Biochemist: The target is a Fis family transcriptional regulator from Catenovulum agarivorans, or possibly one domain of it: MAQIKPMPKQNQKLTQKQIKQLDKQIVRQLTQVCHLAQNEIDGFEWLTHVVDYANLAKSLKVILVFATSEQRVNAQREHANKIKAWVVEYLQPLDITFSNIDKQIQFDSEQACNNQHNGNWQYRLTCLH

The starting design is an 83-residue minibinder: SESELAKRYKSIVLKAKKSPEFKERLREVYRKFARGEISEEEVERFFEENGPIGFFISPNEEKRRELLLGQLKYLVELVEAEQ

This is the structural model for those sequences.
Amino acid sequence: MAQIKPMPKQNQKLTQKQIKQLDKQIVRQLTQVCHLAQNEIDGFEWLTHVVDYANLAKSLKVILVFATSEQRVNAQREHANKIKAWVVEYLQPLDITFSNIDKQIQFDSEQACNNQHNGNWQYRLTCLH
Amino acid sequence: SESELAKRYKSIVLKAKKSPEFKERLREVYRKFARGEISEEEVERFFEENGPIGFFISPNEEKRRELLLGQLKYLVELVEAEQ
Repeated sequence: MAQIKPMPKQNQKLTQKQIKQLDKQIVRQLTQVCHLAQNEIDGFEWLTHVVDYANLAKSLKVILVFATSEQRVNAQREHANKIKAWVVEYLQPLDITFSNIDKQIQFDSEQACNNQHNGNWQYRLTCLH
Repeated sequence: SESELAKRYKSIVLKAKKSPEFKERLREVYRKFARGEISEEEVERFFEENGPIGFFISPNEEKRRELLLGQLKYLVELVEAEQ
């Protein structure tokens, strides 16, 4: 049975077992953010995270994807602070901090991916900075 | 600079280069998932065991399946391009 450990410190090296468990916990917590976004923000479709566990605080990105680019713009203008607050709140139990929350939470759209990358999300997501 | 996700894909491709067994298992997971023979959870477990990449979180099961299948296809294509 995997032990639920106190939140790992940001700069400590994690074992492969610890990385697996932490990633599952991040997915669980971000699923709550997904439910909130679906309920409160027009056009929300899905979200994902990208992270280097060797540098969690600086590298963790959460990308929220909307159906249209207009919905993405509206959500970013009207809801960005709320979304950032949700992400911080739900990841806080894991002792996860963000070095630059404004750059680490990103907004995108299916429409943009279709127009720019023919719907290839896997490639598009590798292009994030 | 190279994104963290690109580094993760390269890590999986490198593992497949070093292990014909892992390469064939990746192909098998893709084929079985495409055929509906294994679940989303089984594919997620495969990735968790081999380096988490970040999963697609959506209330829409069909969208999650589409994205996950696309990820497996993309990885298989990268691995086969290394031939």

Where do they meet?

Structural biologist: The binder's loop from Pro52 to Pro59 lies along the target's Glu45–Val50 strand and the helix carrying Val27. Binder helix 1 meets target Val50, Leu125 and Thr126, while helix 4 meets Trp46 and Gln122. All structures and binding effects here are computed, not measured.

Biochemist: The first round swaps binder Glu48Lys. Is that a predicted gain, loss or neutral?

Structural biologist: Neutral. Glu48, in helix 3, rests against target Lys24, whereas lysine only grazes Lys20 and Lys24. The charge reversal is tolerated, suggesting that this contact contributes little.

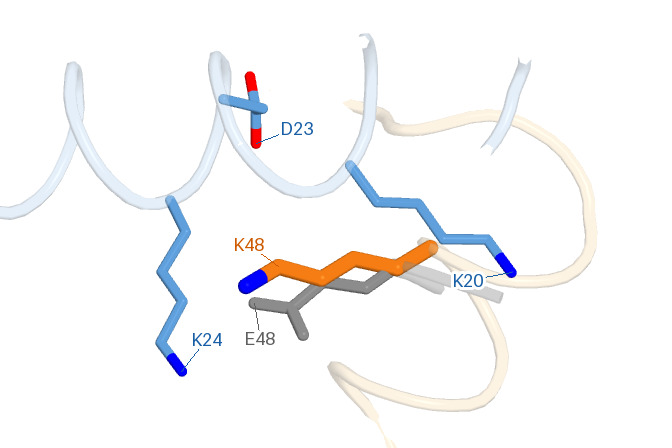
Glu48Lys near target Lys20, Asp23 and Lys24, with the old side chain gray, the new one orange and target residues blue. Dashes in these pictures mark polar contacts in a single prediction; the text goes by what most predictions agree on, which may be fewer bonds.

Biochemist: Is Ser58Ala predicted to bind more tightly than the running best?

Structural biologist: No, about as tightly. This loop serine hydrogen-bonds to the backbone of target Glu45 and touches Trp46. Alanine keeps only the Trp46 contact, so the hydroxyl seems dispensable.

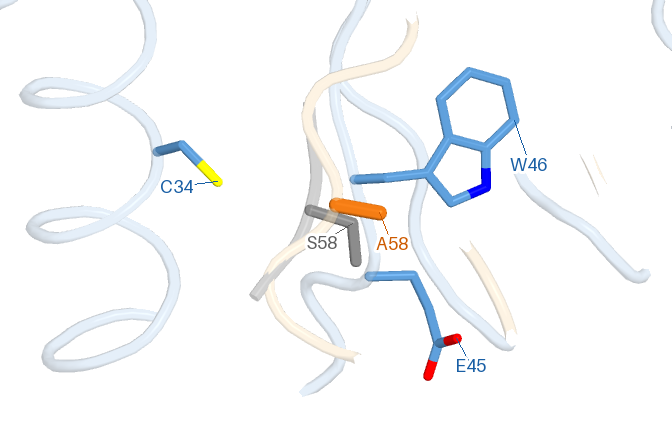
Ser58Ala with target Cys34, Glu45 and Trp46.

Biochemist: Which better describes Ala6Val in helix 1, a stronger predicted binder or a weaker one?

Structural biologist: Neither. Both side chains touch target Thr126. Nearby, binder Ser3 lets go of Thr126 while Ser1 hydrogen-bonds to target Asp52, with no net benefit.

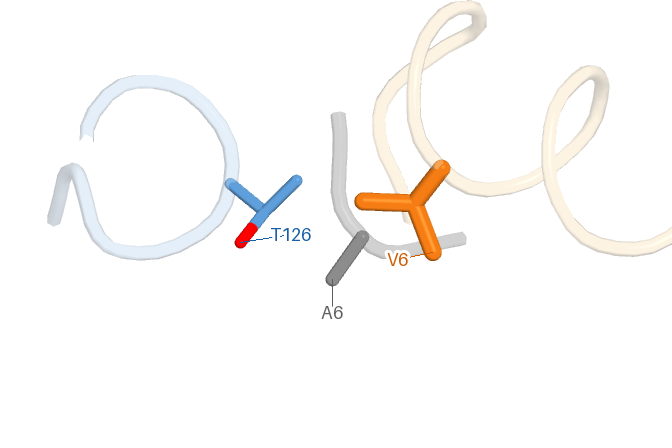
Ala6Val beside target Thr126.

Biochemist: How would you label the prediction for Gln71His in helix 4?

Structural biologist: A loss. Both residues lie against target Gln122, so the contacts don't explain it. Perhaps a rigid ring fits less well than a flexible amide. Binder Leu5 loses target Val50, but that happens in neutral rounds too.

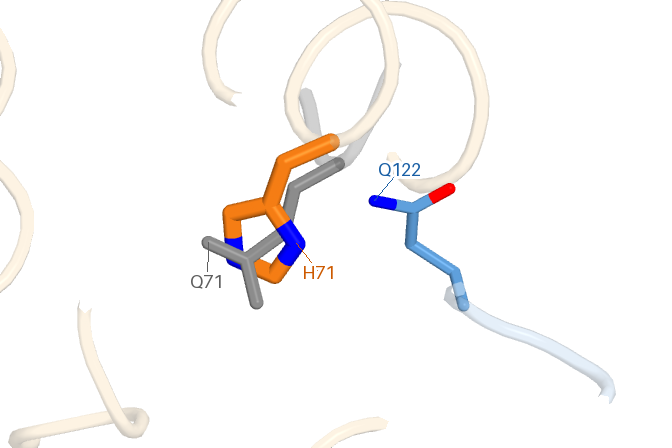
Gln71His beside target Gln122.

Biochemist: Does Ser1Gln/Phe55Tyr tighten predicted binding?

Structural biologist: No, it stays about level. Neither residue at position 1 has a steady contact. In the loop, Tyr55 keeps phenylalanine's contact with target Val27 and its backbone hydrogen bond to Thr48, while the added hydroxyl finds no partner on the target.

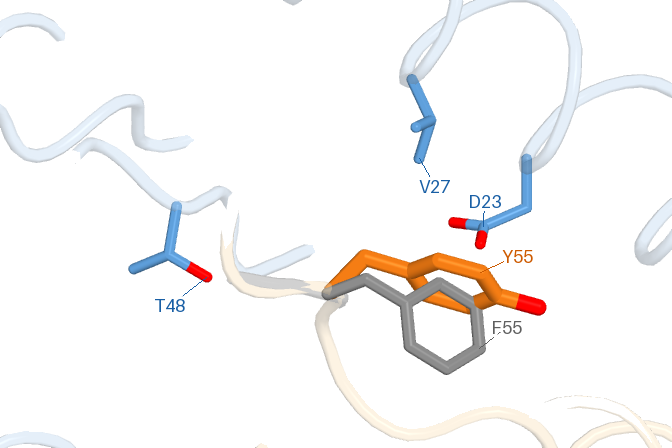
Phe55Tyr with target Asp23, Val27 and Thr48.

Biochemist: Is Lys63Phe expected to be stronger or weaker than the running best?

Structural biologist: Much weaker. Lys63, in helix 4, lies against target Trp46 and forms a salt bridge with Glu110. Phenylalanine touches both but cannot pair with the charge. Replacing that bridge with a nonpolar ring beside a carboxylate is the likely cost.

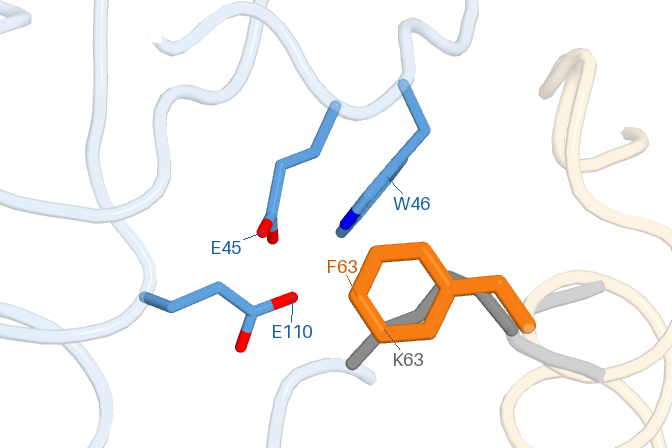
Lys63Phe with target Glu45, Trp46 and Glu110.

Biochemist: Is Leu5Phe a computed gain, loss or neutral?

Structural biologist: A loss. From helix 1, both side chains reach target Val50, Leu125 and Thr126. Elsewhere, binder Pro52 loses target Ile19 and binder Gln71 loses target Gln122, so the larger ring may keep the binder from seating as well.

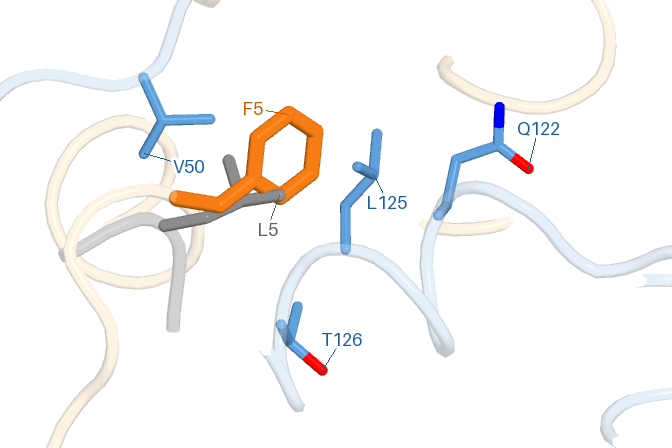
Leu5Phe among target Val50, Gln122, Leu125 and Thr126.

Biochemist: Would Leu5Lys/Ser58Pro bind more tightly, by prediction?

Structural biologist: No, far less tightly, and the binder shifts position. Lys5 leaves leucine's largely nonpolar patch and only brushes target Thr48 and His49. Pro58 loses the hydrogen bond to target Glu45 and scarcely reaches Trp46. A charge suits that patch poorly, and proline may distort the loop, but either swap could be responsible.

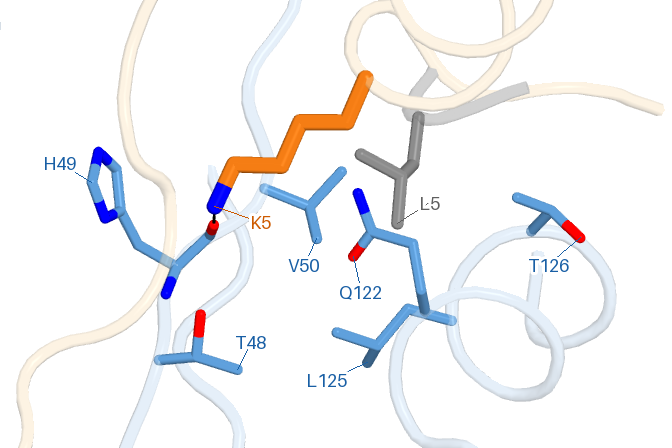
Leu5Lys with target Thr48, His49, Val50, Leu125 and Thr126.

Biochemist: Does Phe55Leu/Tyr74Lys make a stronger or a weaker predicted binder?

Structural biologist: A far weaker one. Leu55 keeps the backbone hydrogen bond to target Thr48 but loses Val27. Lys74, in helix 4, still touches target Gln122, yet binder Leu67 loses both Trp121 and its backbone hydrogen bond to Gln122. Either aromatic ring may be supporting the interface, and this round can't separate them.

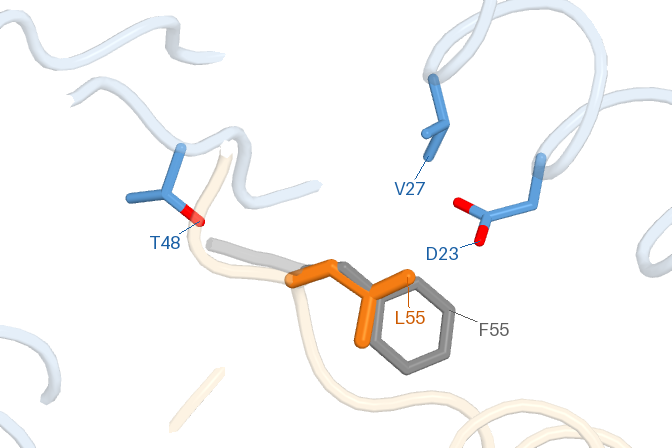
Phe55Leu with target Asp23, Val27 and Thr48.

Biochemist: What label does the prediction give Arg8Phe/Phe56Ile?

Structural biologist: Loss. Arg8, in helix 1, hydrogen-bonds to the backbone of target Val51, while phenylalanine makes no steady contact. In the loop, Ile56 still touches target Trp46, as Phe56 does. The missing bond is the visible difference, though both swaps could contribute.

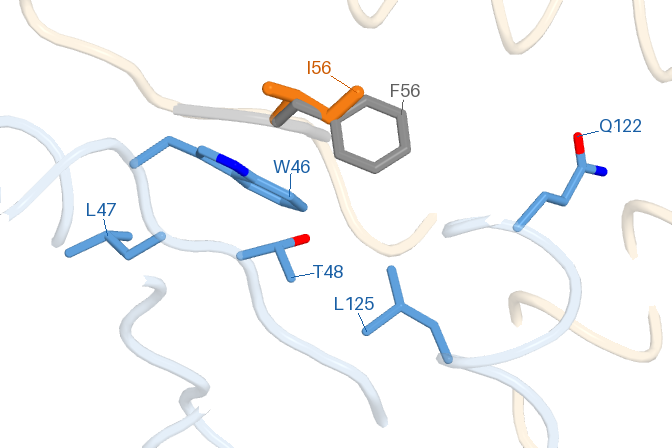
Phe56Ile with target Trp46, Leu47, Thr48, Gln122 and Leu125.

Biochemist: And is Arg8Phe alone predicted to bind more tightly than the running best?

Structural biologist: No, less tightly. The ring cannot donate arginine's hydrogen bond to target Val51, and the binder's N-terminal contacts rearrange, with Ser3 leaving target Thr126. This swap is costly by itself, so the previous round says little about Ile56.

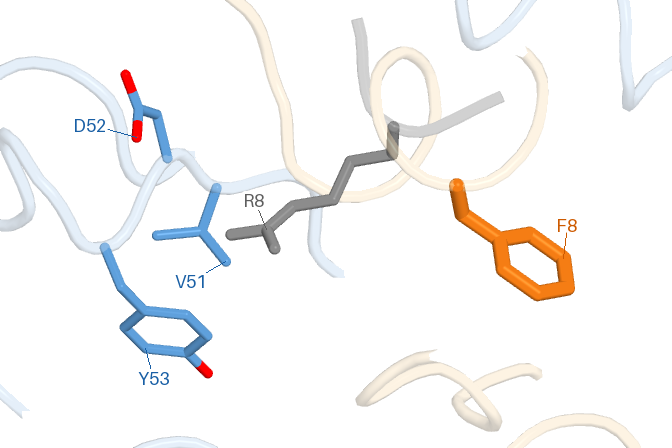
Arg8Phe near target Val51, Asp52 and Tyr53.

Biochemist: Which describes Phe56Tyr in the predictions, stronger or weaker?

Structural biologist: Stronger, and it becomes the running best. The ring stays against target Trp46 and adds a hydrogen bond to Gln122, presumably through the new hydroxyl. Binder Phe55 also gains contact with target Asp23. Unlike at position 55, a hydroxyl here has a partner within reach, which probably explains the gain.

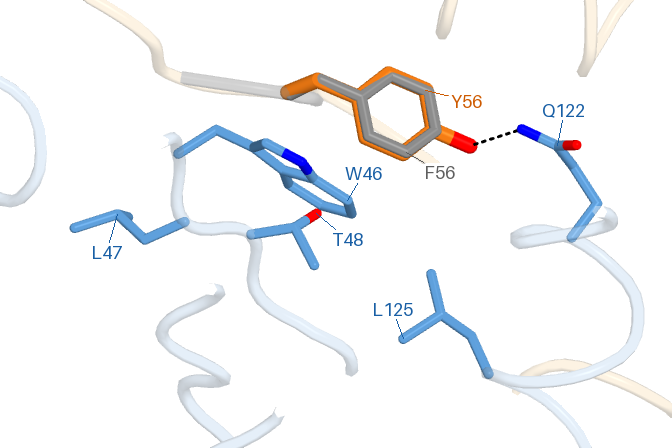
Phe56Tyr with target Trp46, Thr48, Gln122 and Leu125.

Biochemist: With Tyr56 carried forward, is Arg64Val a predicted gain, loss or neutral?

Structural biologist: Neutral, so Arg64 stays. Neither side chain at this helix 4 position touches the target steadily, in contrast to neighboring Lys63.

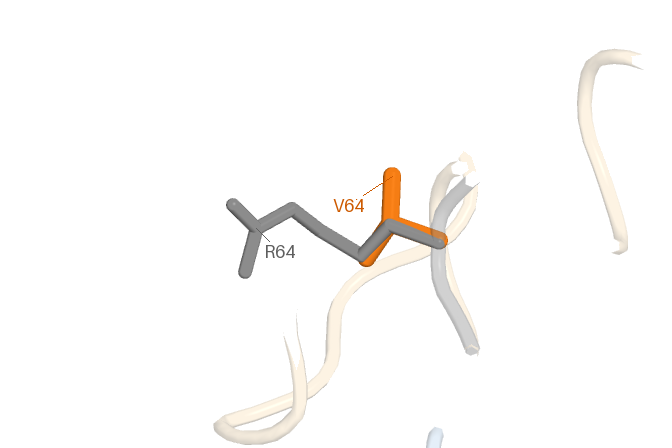
Arg64Val, with no target residue close enough to draw.

Biochemist: Is Glu4Val/Arg8Gln expected to bind more tightly than the running best?

Structural biologist: Yes, and both swaps are carried forward. In the Tyr56 design, Glu4 sits near the like charge of target Asp52, and Arg8 no longer has a steady contact. Val4 removes that charge and touches target Val50 as well as Asp52, while Gln8 restores the hydrogen bond to the Val51 backbone. Less repulsion, added nonpolar contact and the recovered bond could each help, but neither swap is tested alone.

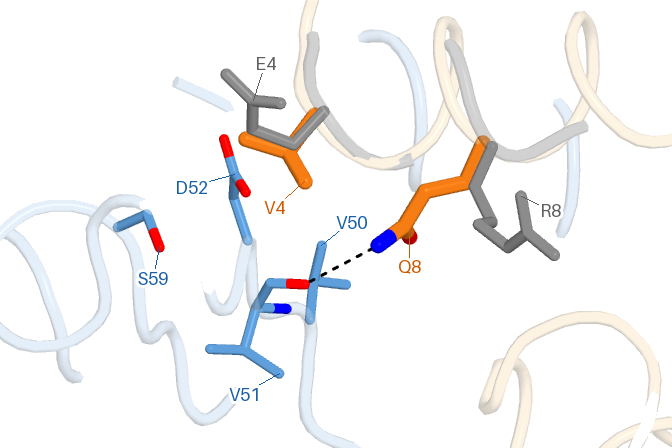
Glu4Val/Arg8Gln with target Val50, Val51, Asp52 and Ser59.

Biochemist: Is Ala6Phe, on that new running best, a stronger or weaker predicted binder?

Structural biologist: Neither, so alanine stays. The ring touches only target Thr126, as alanine and valine do. A backbone hydrogen bond appears between binder Gly51 and target Gln16 without improving the outcome. Size seems to matter little at position 6.

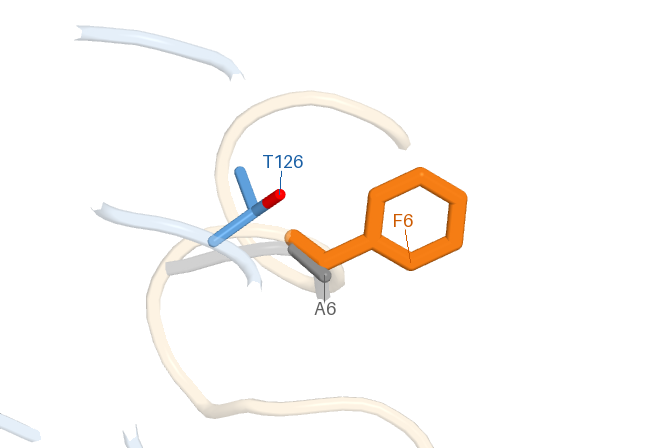
Ala6Phe beside target Thr126.

Biochemist: How would you label Glu48Asp/Ile57Glu in the predictions?

Structural biologist: A loss. Glu48 now has a salt bridge with target Lys24, which Asp48 keeps, though it comes near the like charge of Asp23. Ile57, in the loop, nestles among target Val27, Leu30, Thr31, Cys34 and Leu47. Glutamate keeps the backbone hydrogen bond with Leu47 but loses Val27 and puts a charge in a mostly nonpolar pocket. I suspect that matters more, since position 48 tolerates lysine earlier, but the swaps aren't separated.

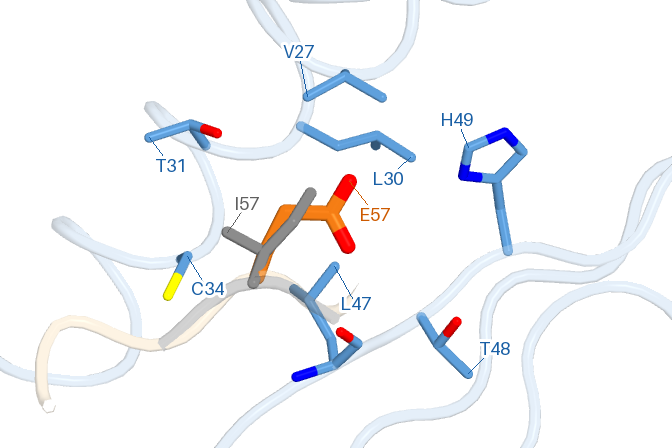
Ile57Glu among target Val27, Leu30, Thr31, Cys34 and Leu47.

Biochemist: Which design is best overall?

Structural biologist: Glu4Val/Arg8Gln/Phe56Tyr, which is predicted to bind far better than the start, with a confidently modelled interface. Its sequence is: SESVLAKQYKSIVLKAKKSPEFKERLREVYRKFARGEISEEEVERFFEENGPIGFYISPNEEKRRELLLGQLKYLVELVEAEQ

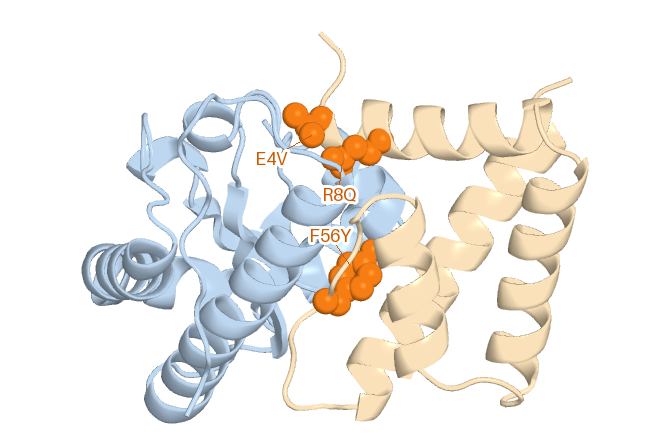
The final complex, with the target pale blue, the binder pale orange and the side chains that differ from the start as orange spheres.

Biochemist: So what does this target want from a binder?

Structural biologist: The predictions favor a loop held to the target strand by backbone hydrogen bonds from positions 55 and 57. It carries an aromatic ring at 55 against target Val27, tyrosine at 56 linking target Trp46 and Gln122, and nonpolar isoleucine at 57 in the pocket by target Leu47.

In helix 1, they favor leucine at 5, with valine at 4 beside target Asp52 and glutamine at 8 bonding to the Val51 backbone. In helix 4, they favor lysine at 63 for target Glu110, with Leu67, Gln71 and Tyr74 kept around target Gln122. Binder positions 6, 48 and 64 tolerate varied side chains, and 58 accepts alanine.

Avoid phenylalanine at 5, 8 or 63 and histidine at 71, each predicted to weaken binding by itself. On evidence from paired swaps only, the predictions also argue against a charge at 5 or 57, proline at 58, and losing the rings at 55 and 74.